Redesigning a minibinder against Fusarium cofilin

The surface this binder covers is formed mainly by one helix of the target, together with a neighbouring strand and loops. The target is cofilin, an actin-binding protein, from the Fusarium oxysporum species complex, and the binder is a 64-residue miniprotein that meets it with two helices.

Target sequence: MASSITVSPDCSTAYTQLKDDKKYTYIIYRIVGKEIVTGETSEDGQWEDLQENLHKKGPAFAVYDFGESYGHKIAFISWTPGDTTARTKMIYGSVRDTVRHSLDNFSLHINAYDAGDIDKGGVLRLLD

Starting binder: SEELKKEVLELGEELWNTQMAMQKVLNKLELKADGEEKEKVKKISRERAKEFKEIVKPFLEILQ

Modelled complex:
């Protein structure tokens, strides 16, 4: 099973800090070994900062809080860019629902494969 | 069986490309749908993701 991969408890702790405490605007999660862990957090990052991080660092899962102006709607992003190796694509694709179900209360799910899928204007239109 | 692993990686890439194409269509439909139709599209999208997980599982086991 690809899928001895488990979600580290720190992922839920960080998400609670984003969701309930409003400590973070976004969190990036990565697979390290056989575990999904919290990779990066930002207390005041904007969507553009998240985009830059995802482009620079490759495949990841992320959550983003659009803030008070959008009722604190939260997006779950599954980022597997096209230059990702076939093995990594299969691994991230196979654990996506496990990660999403370990975290909760998302208003929006984004399966992102290229820059157009995380274009700010496009994503904001999905929020209405 | 490096040759088997090479075949599995090539097939995995093709499966991923097919999944990507389906998900892009489903994302567009989800954007345009509302109410009950939007939930139907979301359920289809979730089902496709679960199916992908099961399809790639034996491939990933071979690559270990």
């Amino acid at each position: 099973m690809a899928s001895s991969i488990t979600v580290s408890p720190d992922c839920s702790t960080a998400y609670t800090q984003l969701k309930d405490d409003k400590k973070y605007t976004y969190i990036i999660y990565r697979i390290v070994g056989k575990e999904i862990v919290t990779g990066e957090t930002s207390e005041d990052g904007q969507w553009e900062d998240l985009q830059e991080n995802l482009h620079k660092k490759g495949p990841a899962f992320a959550v983003y809080d659009f803030g008070e102006s959008y009722g604190h709607k939260i997006a779950f992003i599954s980022w597997t860019p096209g230059d990702t190796t076939a093995r990594t694509k299969m691994i991230y694709g196979s654990v996506r629902d496990t990660v999403r179900h370990s975290l909760d209360n998302f208003s929006l799910h984004i399966n992102a494969y290229d820059a157009g899928d995380i274009d700010k204007g496009g994503v904001l239109r999905l929020l209405d | 069986s490096e040759e088997l692993k090479k075949e599995v990686l090539e097939l995995g890439e093709e499966l991923w490309n097919t999944q990507m194409a389906m998900q892009k269509v489903l994302n567009k439909l989800e954007l345009k749908a509302d109410g009950e139709e939007k939930e139907k599209v979301k359920k289809i999208s979730r089902e496709r993701a679960k199916e992908f997980k099961e399809i790639v599982k034996p491939f990933l086991e071979i690559l270990q």

All structures and binding outcomes described here are computed rather than measured. Each variant is made from, and compared with, the best design so far, called the reference. Mutations are always in the binder, and residues of the target are identified as such.

1. Problem: Which tag fits the R46->H variant: better, worse or tie? Solution: A predicted tie, so the starting design remains the reference. R46, in helix 2, only grazes target D97 and R100, which suggests that there is little to lose by shortening it. The histidine variant cannot be placed reliably on the target, so its contacts are unknown.

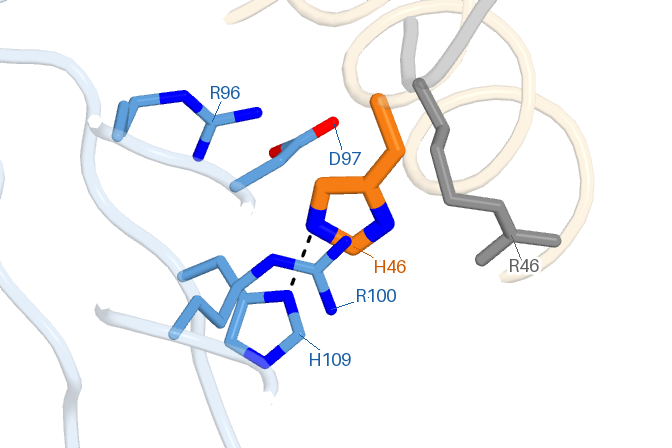
R46->H near target R96, D97, R100 and H109, with the old side chain in gray, the new one in orange and target residues in blue. Each close-up shows one of several predicted models, with close polar atoms joined by dashes; the text counts only contacts that most of the models share.

2. Problem: If M20->Q were adopted, would it be worth keeping? Solution: Not especially; predicted binding barely changes, and the reference stays. M20, in helix 1, rests against target Y113. Glutamine is polar but similar in length and might cover the same spot, although there is no dependable model of the complex to confirm this.

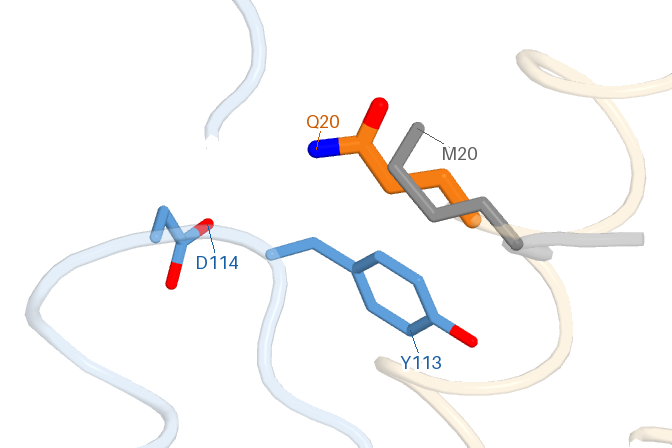
M20->Q beside target Y113 and D114.

3. Problem: If we make L63->Y/Q64->W, do we lose affinity? Solution: Yes, predicted affinity falls. L63, at the end of helix 2, lies against target R87, while the terminal Q64 just brushes target M1. The variant's position on the target is uncertain. Two large aromatic groups may be hard to accommodate here, but neither mutation can be blamed individually.

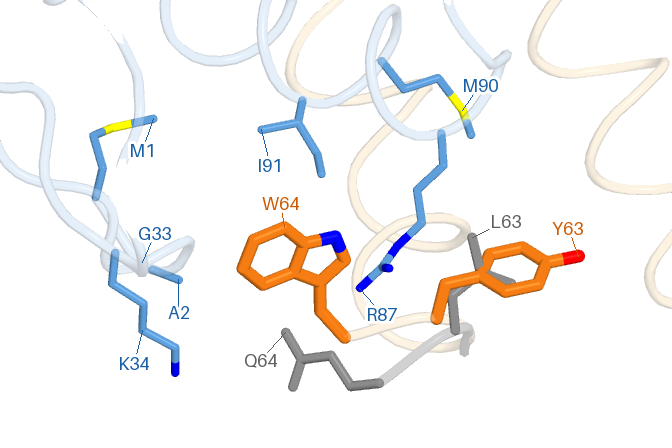
L63->Y/Q64->W with nearby target residues, including M1, R87, M90 and I91.

4. Problem: Relative to the reference, would N27->E be expected to raise or lower binding? Solution: Raise it, most likely, and by a wide margin; this variant becomes the reference. N27, in helix 1, makes a hydrogen bond to the backbone of target N111. Glutamate keeps that bond, also bonds to the same residue's side chain, and lies along target H109, I110 and N111. Its extra methylene plausibly gives it the reach to engage this strand more fully.

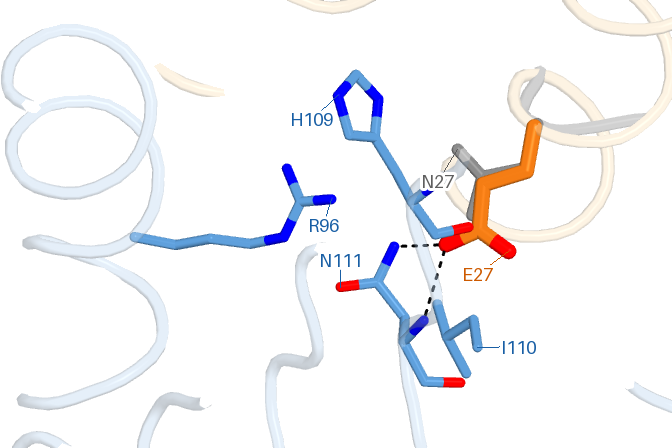
N27->E with target R96, H109, I110 and N111, the old binder laid onto the new pose.

5. Problem: Does E13->M affect how the binder binds the target? Solution: It seems to: modelled binding weakens sharply. E13, in helix 1, touches target A86 and forms a salt bridge with target K89. Methionine is uncharged and cannot form that bridge. This is a likely cause of the decline, though the variant yields no trustworthy bound structure to inspect.

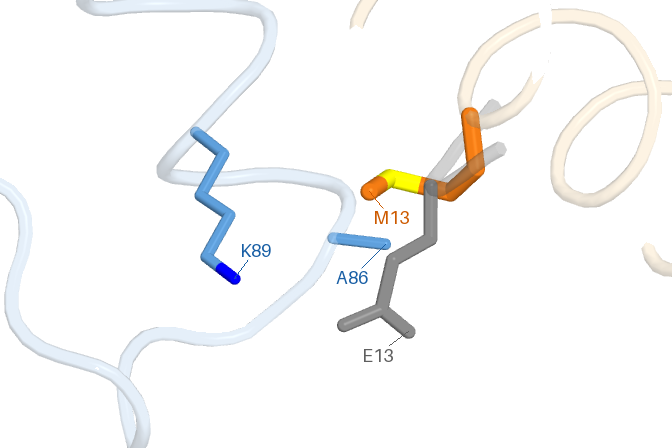
E13->M beside target A86 and K89.

6. Problem: Is the E13->F variant better, worse or tied? Solution: Worse, by prediction. Phenylalanine contacts target A86, K89 and M90, but the salt bridge is gone and the binder shifts. Its W16 leaves target T80 and Y113 for target M90 and G93, and its L9 loses target R87. Since both nonpolar replacements do poorly, the negative charge at position 13 probably helps hold helix 1 in register.

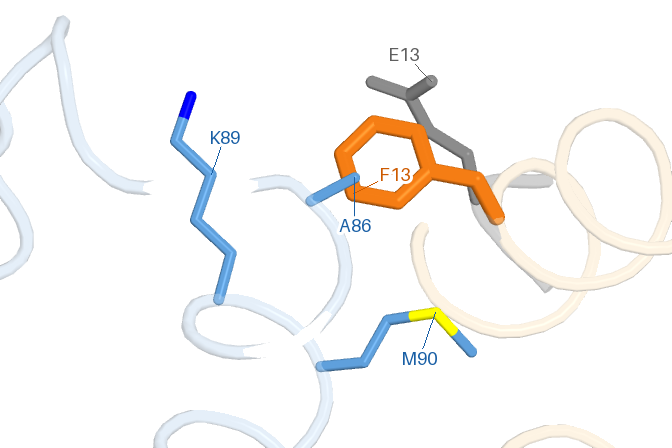
E13->F with target A86, K89 and M90, the old binder superimposed on the new pose.

7. Problem: Would L9->H/L63->F be worth keeping for binding purposes? Solution: No, predicted binding declines steeply. L9 in helix 1 and L63 in helix 2 both lean on target R87, and L9 also meets target A86. Leucine may fit against the arginine's hydrocarbon stem better than a rigid ring does. No clear binding arrangement emerges, and the effects of the two mutations cannot be separated.

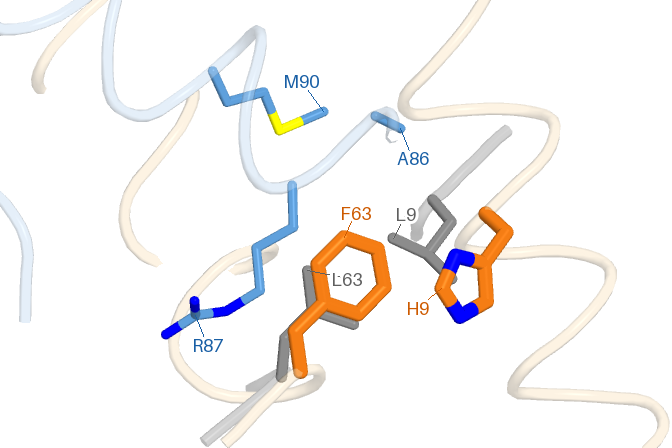
L9->H/L63->F around target A86, R87 and M90.

8. Problem: If we make F52->I, do we lose affinity? Solution: Yes, computed affinity falls a long way. F52, in helix 2, covers target G93 and S94, small residues that leave room for a broad ring against the target helix. Isoleucine is also hydrophobic, but it is shorter and branched and may not span the gap. The variant's placement is too uncertain to check this.

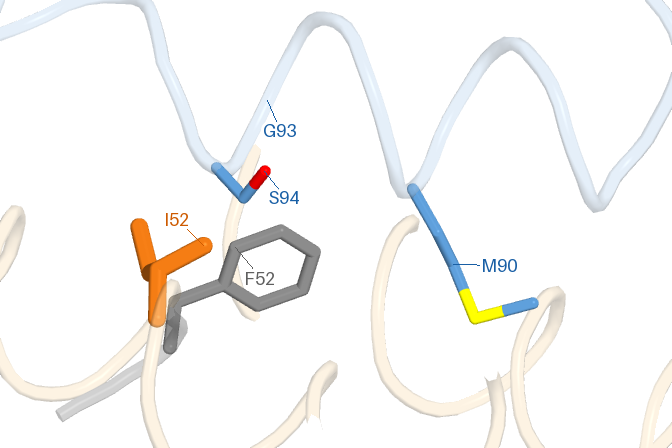
F52->I with target M90, G93 and S94, the variant laid onto the earlier design's pose.

9. Problem: Would G12->I be expected to raise or lower binding? Solution: Lower it, most likely, and severely. G12, in helix 1, makes only glancing contact with target M90, and the isoleucine variant finds no convincing seat on the target. Glycine's lack of a side chain may be what lets the helix approach closely, so a position with little contact can still matter.

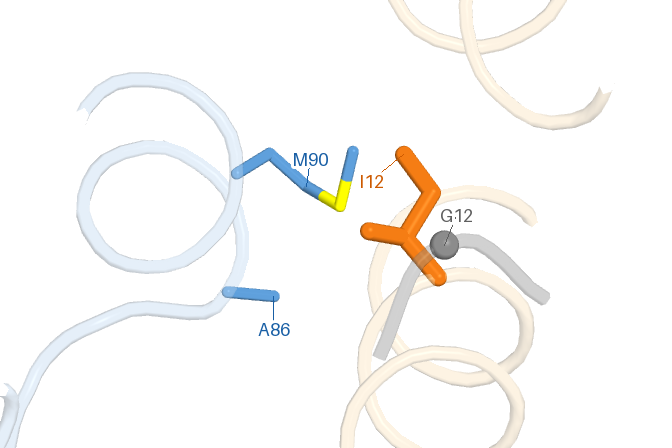
G12->I near target A86 and M90.

10. Problem: Does A49->P affect binding? Solution: It seems to: predicted binding becomes much weaker. Both residues touch target D97 from helix 2, but with proline present, binder E27 loses its contacts with target H109 and I110 and its bond to the target N111 backbone. Proline lacks the amide hydrogen that a helix needs, so it may cause a distortion that carries across to helix 1.

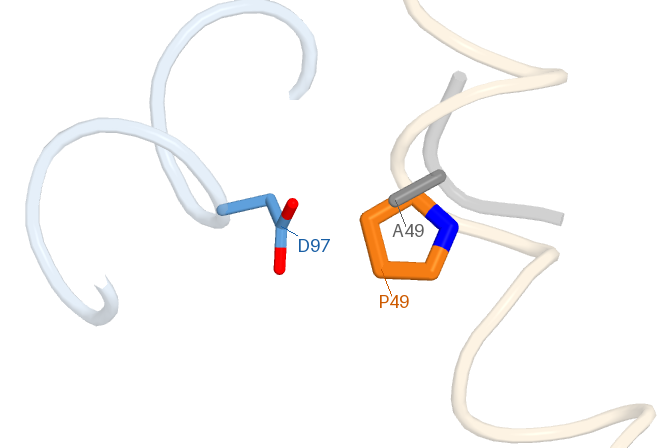
A49->P beside target D97.

11. Problem: Which tag fits E7->L/Q19->Y: better, worse or tie? Solution: Better in the prediction, and both mutations enter the reference. Neither original residue, both in helix 1, has a lasting contact with the target. L7 still has none, while Y19 lightly touches target G93 and R96, and binder K24 comes to rest on target N111. These modest changes do not clearly explain the gain, and neither mutation can take sole credit.

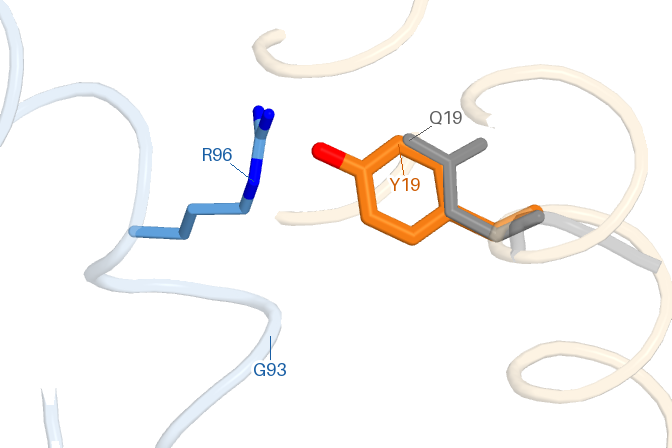
Q19->Y near target G93 and R96.

12. Problem: If W16->F were adopted, would it be worth keeping? Solution: Yes, predicted binding improves, and this becomes the reference. W16, in helix 1, sits among target T80, K89 and Y113 and hydrogen-bonds to the lysine's backbone. Phenylalanine gives up that bond but keeps those neighbours and adds target G93, while binder M20 gains target R96. Binder K24 loses target N111 and a salt bridge to target D117, and binder E27 loses a hydrogen bond to target N111. A snugger fit of the smaller ring may outweigh these losses.

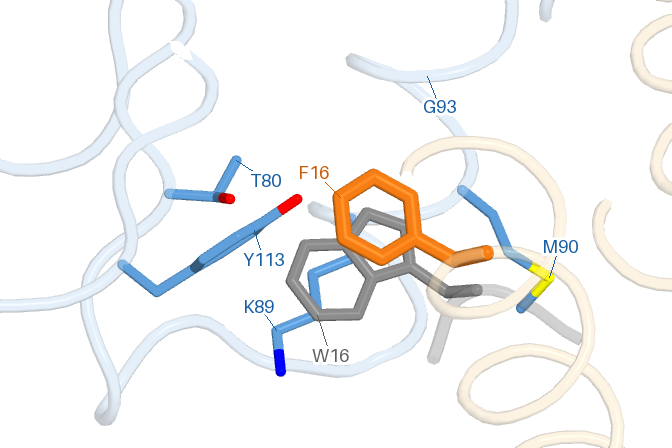
W16->F among target T80, K89, M90, G93 and Y113.

13. Problem: If we make V56->L, do we lose affinity? Solution: Yes, modelled affinity drops heavily. V56, in helix 2, presses on target M90; leucine does too and also reaches target S94. Binder K53 gains a hydrogen bond to target T98 and binder E61 meets target M1, but binder F59 comes away from target M90. The longer side chain may upset the close fit around that methionine, at a cost the new contacts do not repay.

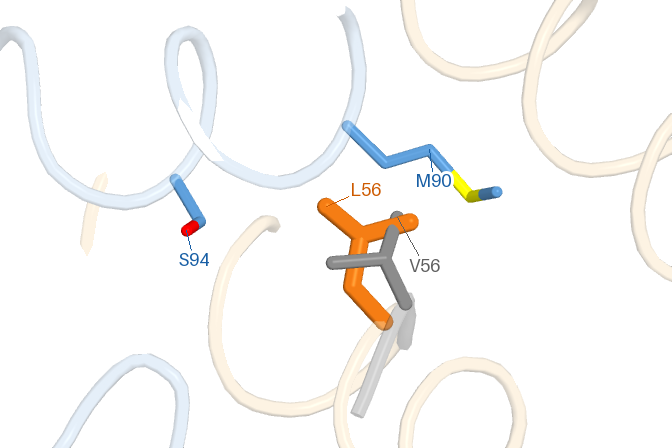
V56->L beside target M90 and S94.

14. Problem: Relative to the reference, would G12->W be expected to raise or lower binding? Solution: Lower it greatly, most likely. Tryptophan makes full contact with target M90, which glycine only skims, and binder Y19 and Q23 pick up target D97, with Q23 also bonding to target R100. However, binder E13 loses its salt bridge to target K89, and binder F16 loses target T80 and K89. As with isoleucine, the inference is that bulk here displaces helix 1.

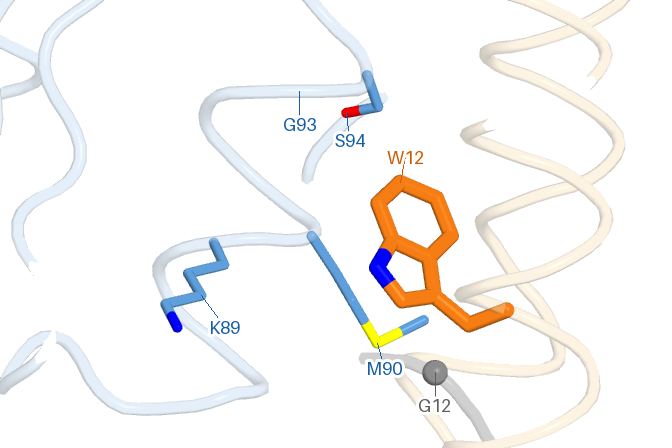
G12->W with target K89, M90, G93 and S94.

15. Problem: Does R46->H affect binding when made in the current reference? Solution: It doesn't appear to in the prediction, so arginine stays. R46 now forms a salt bridge with target D97 and lies against target H101. Histidine has only a hydrogen bond to target D97, which suggests that a polar contact serves about as well as a charge pair here.

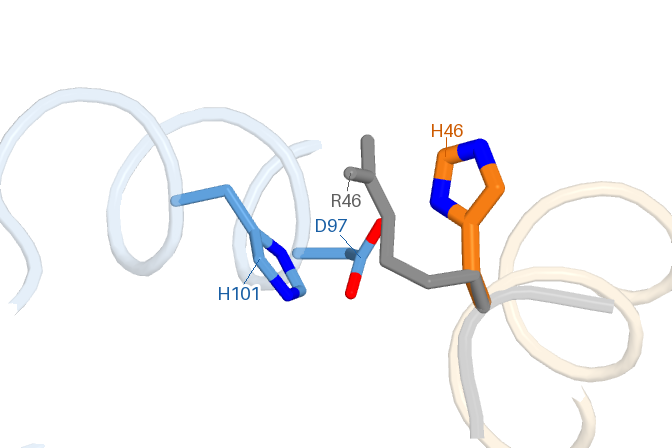
R46->H beside target D97 and H101.

16. Problem: Is the L31->F variant better, worse or tied? Solution: Tied in predicted binding, leaving the reference unchanged. L31, in helix 1, contacts target S107 and H109. Phenylalanine keeps both and adds target L108, and binder E27 gains a hydrogen bond to target H109. The added contacts bring no clear benefit, perhaps because this spot lies at the rim of the interface.

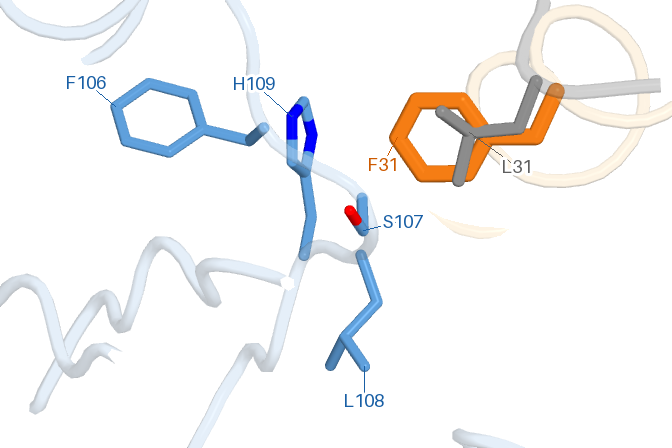
L31->F near target F106, S107, L108 and H109.

17. Problem: Would L31->N be worth keeping for binding purposes? Solution: Not especially; computed binding hardly moves, and leucine stays. Asparagine trades leucine's packing against target S107 and H109 for a hydrogen bond to the serine's backbone. Either the two interactions are of similar value or neither contributes much.

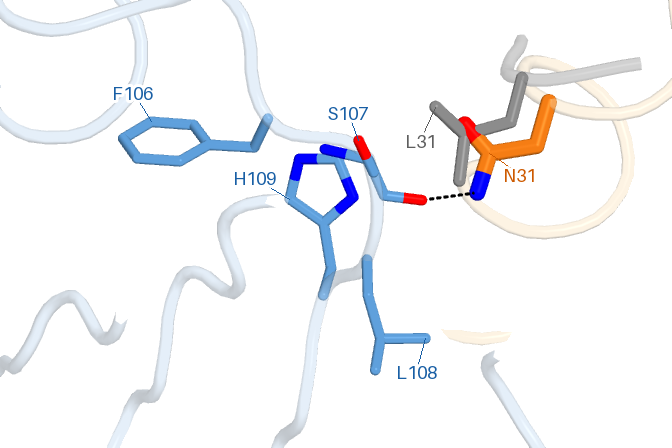
L31->N alongside target F106, S107, L108 and H109.

18. Problem: If we make L31->S, do we lose affinity? Solution: No, predicted affinity is kept, though the reference does not change. Serine gives up leucine's contacts with target S107 and H109 and makes no persistent ones of its own. With aromatic, amide and small side chains all tying with leucine, position 31 appears to carry little of the interface.

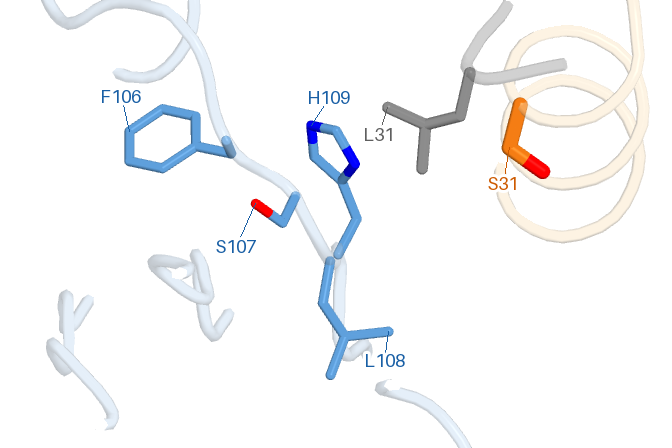
L31->S with target F106, S107, L108 and H109.

19. Problem: Would F16->D be expected to raise or lower binding? Solution: Lower it drastically, most likely. F16 fills the space among target T80, K89, G93 and Y113, and the aspartate variant has no well-defined bound position. Although a lysine is nearby, a short charged group probably leaves this space unfilled and is costly to remove from water. Both aromatic residues tried here fare much better.

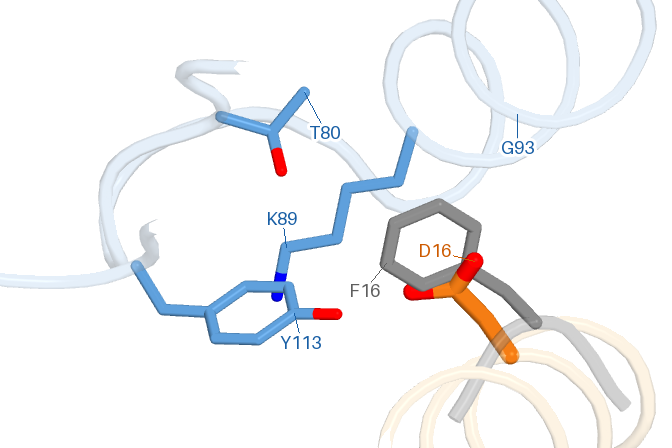
F16->D among target T80, K89, G93 and Y113.

The best design overall is variant 12, which carries E7->L/W16->F/Q19->Y/N27->E and is predicted to bind far better than the start, with a confidently modelled interface.

Final binder: SEELKKLVLELGEELFNTYMAMQKVLEKLELKADGEEKEKVKKISRERAKEFKEIVKPFLEILQ

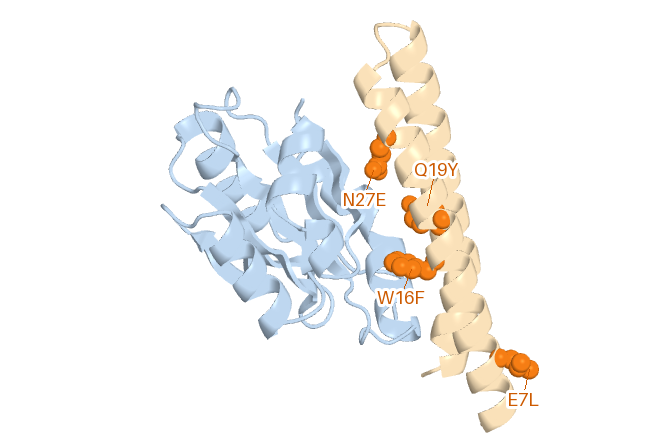
The whole final complex, with the target in pale blue, the binder in pale orange and side chains that differ from the start as orange spheres.

On helix 1, the predictions favor an aromatic residue at position 16, phenylalanine over tryptophan, with glutamates at positions 13 and 27. E13 pairs with target K89. E27, which first engages the strand around target N111, forms salt bridges with target R96 and R100 in the final model while still touching target H109. Binder E30 also pairs with target R100, although no variant tests its importance.

On helix 2, they favor hydrophobic side chains of closely matched shape: phenylalanine at 52 over target G93 and S94, and valine at 56, which joins binder F59 and L60 around target M90. Leucines at positions 9 and 63 appear to suit target R87, though that evidence comes only from paired mutations. Positions 20, 31 and 46 tolerate the replacements tried without gaining from them.

The predictions disfavor bulk in place of G12, nonpolar replacements for E13, aspartate at 16 and proline within helix 2. They also disfavor gaining contacts elsewhere at the expense of the salt bridge to target K89 or the close fit around target M90.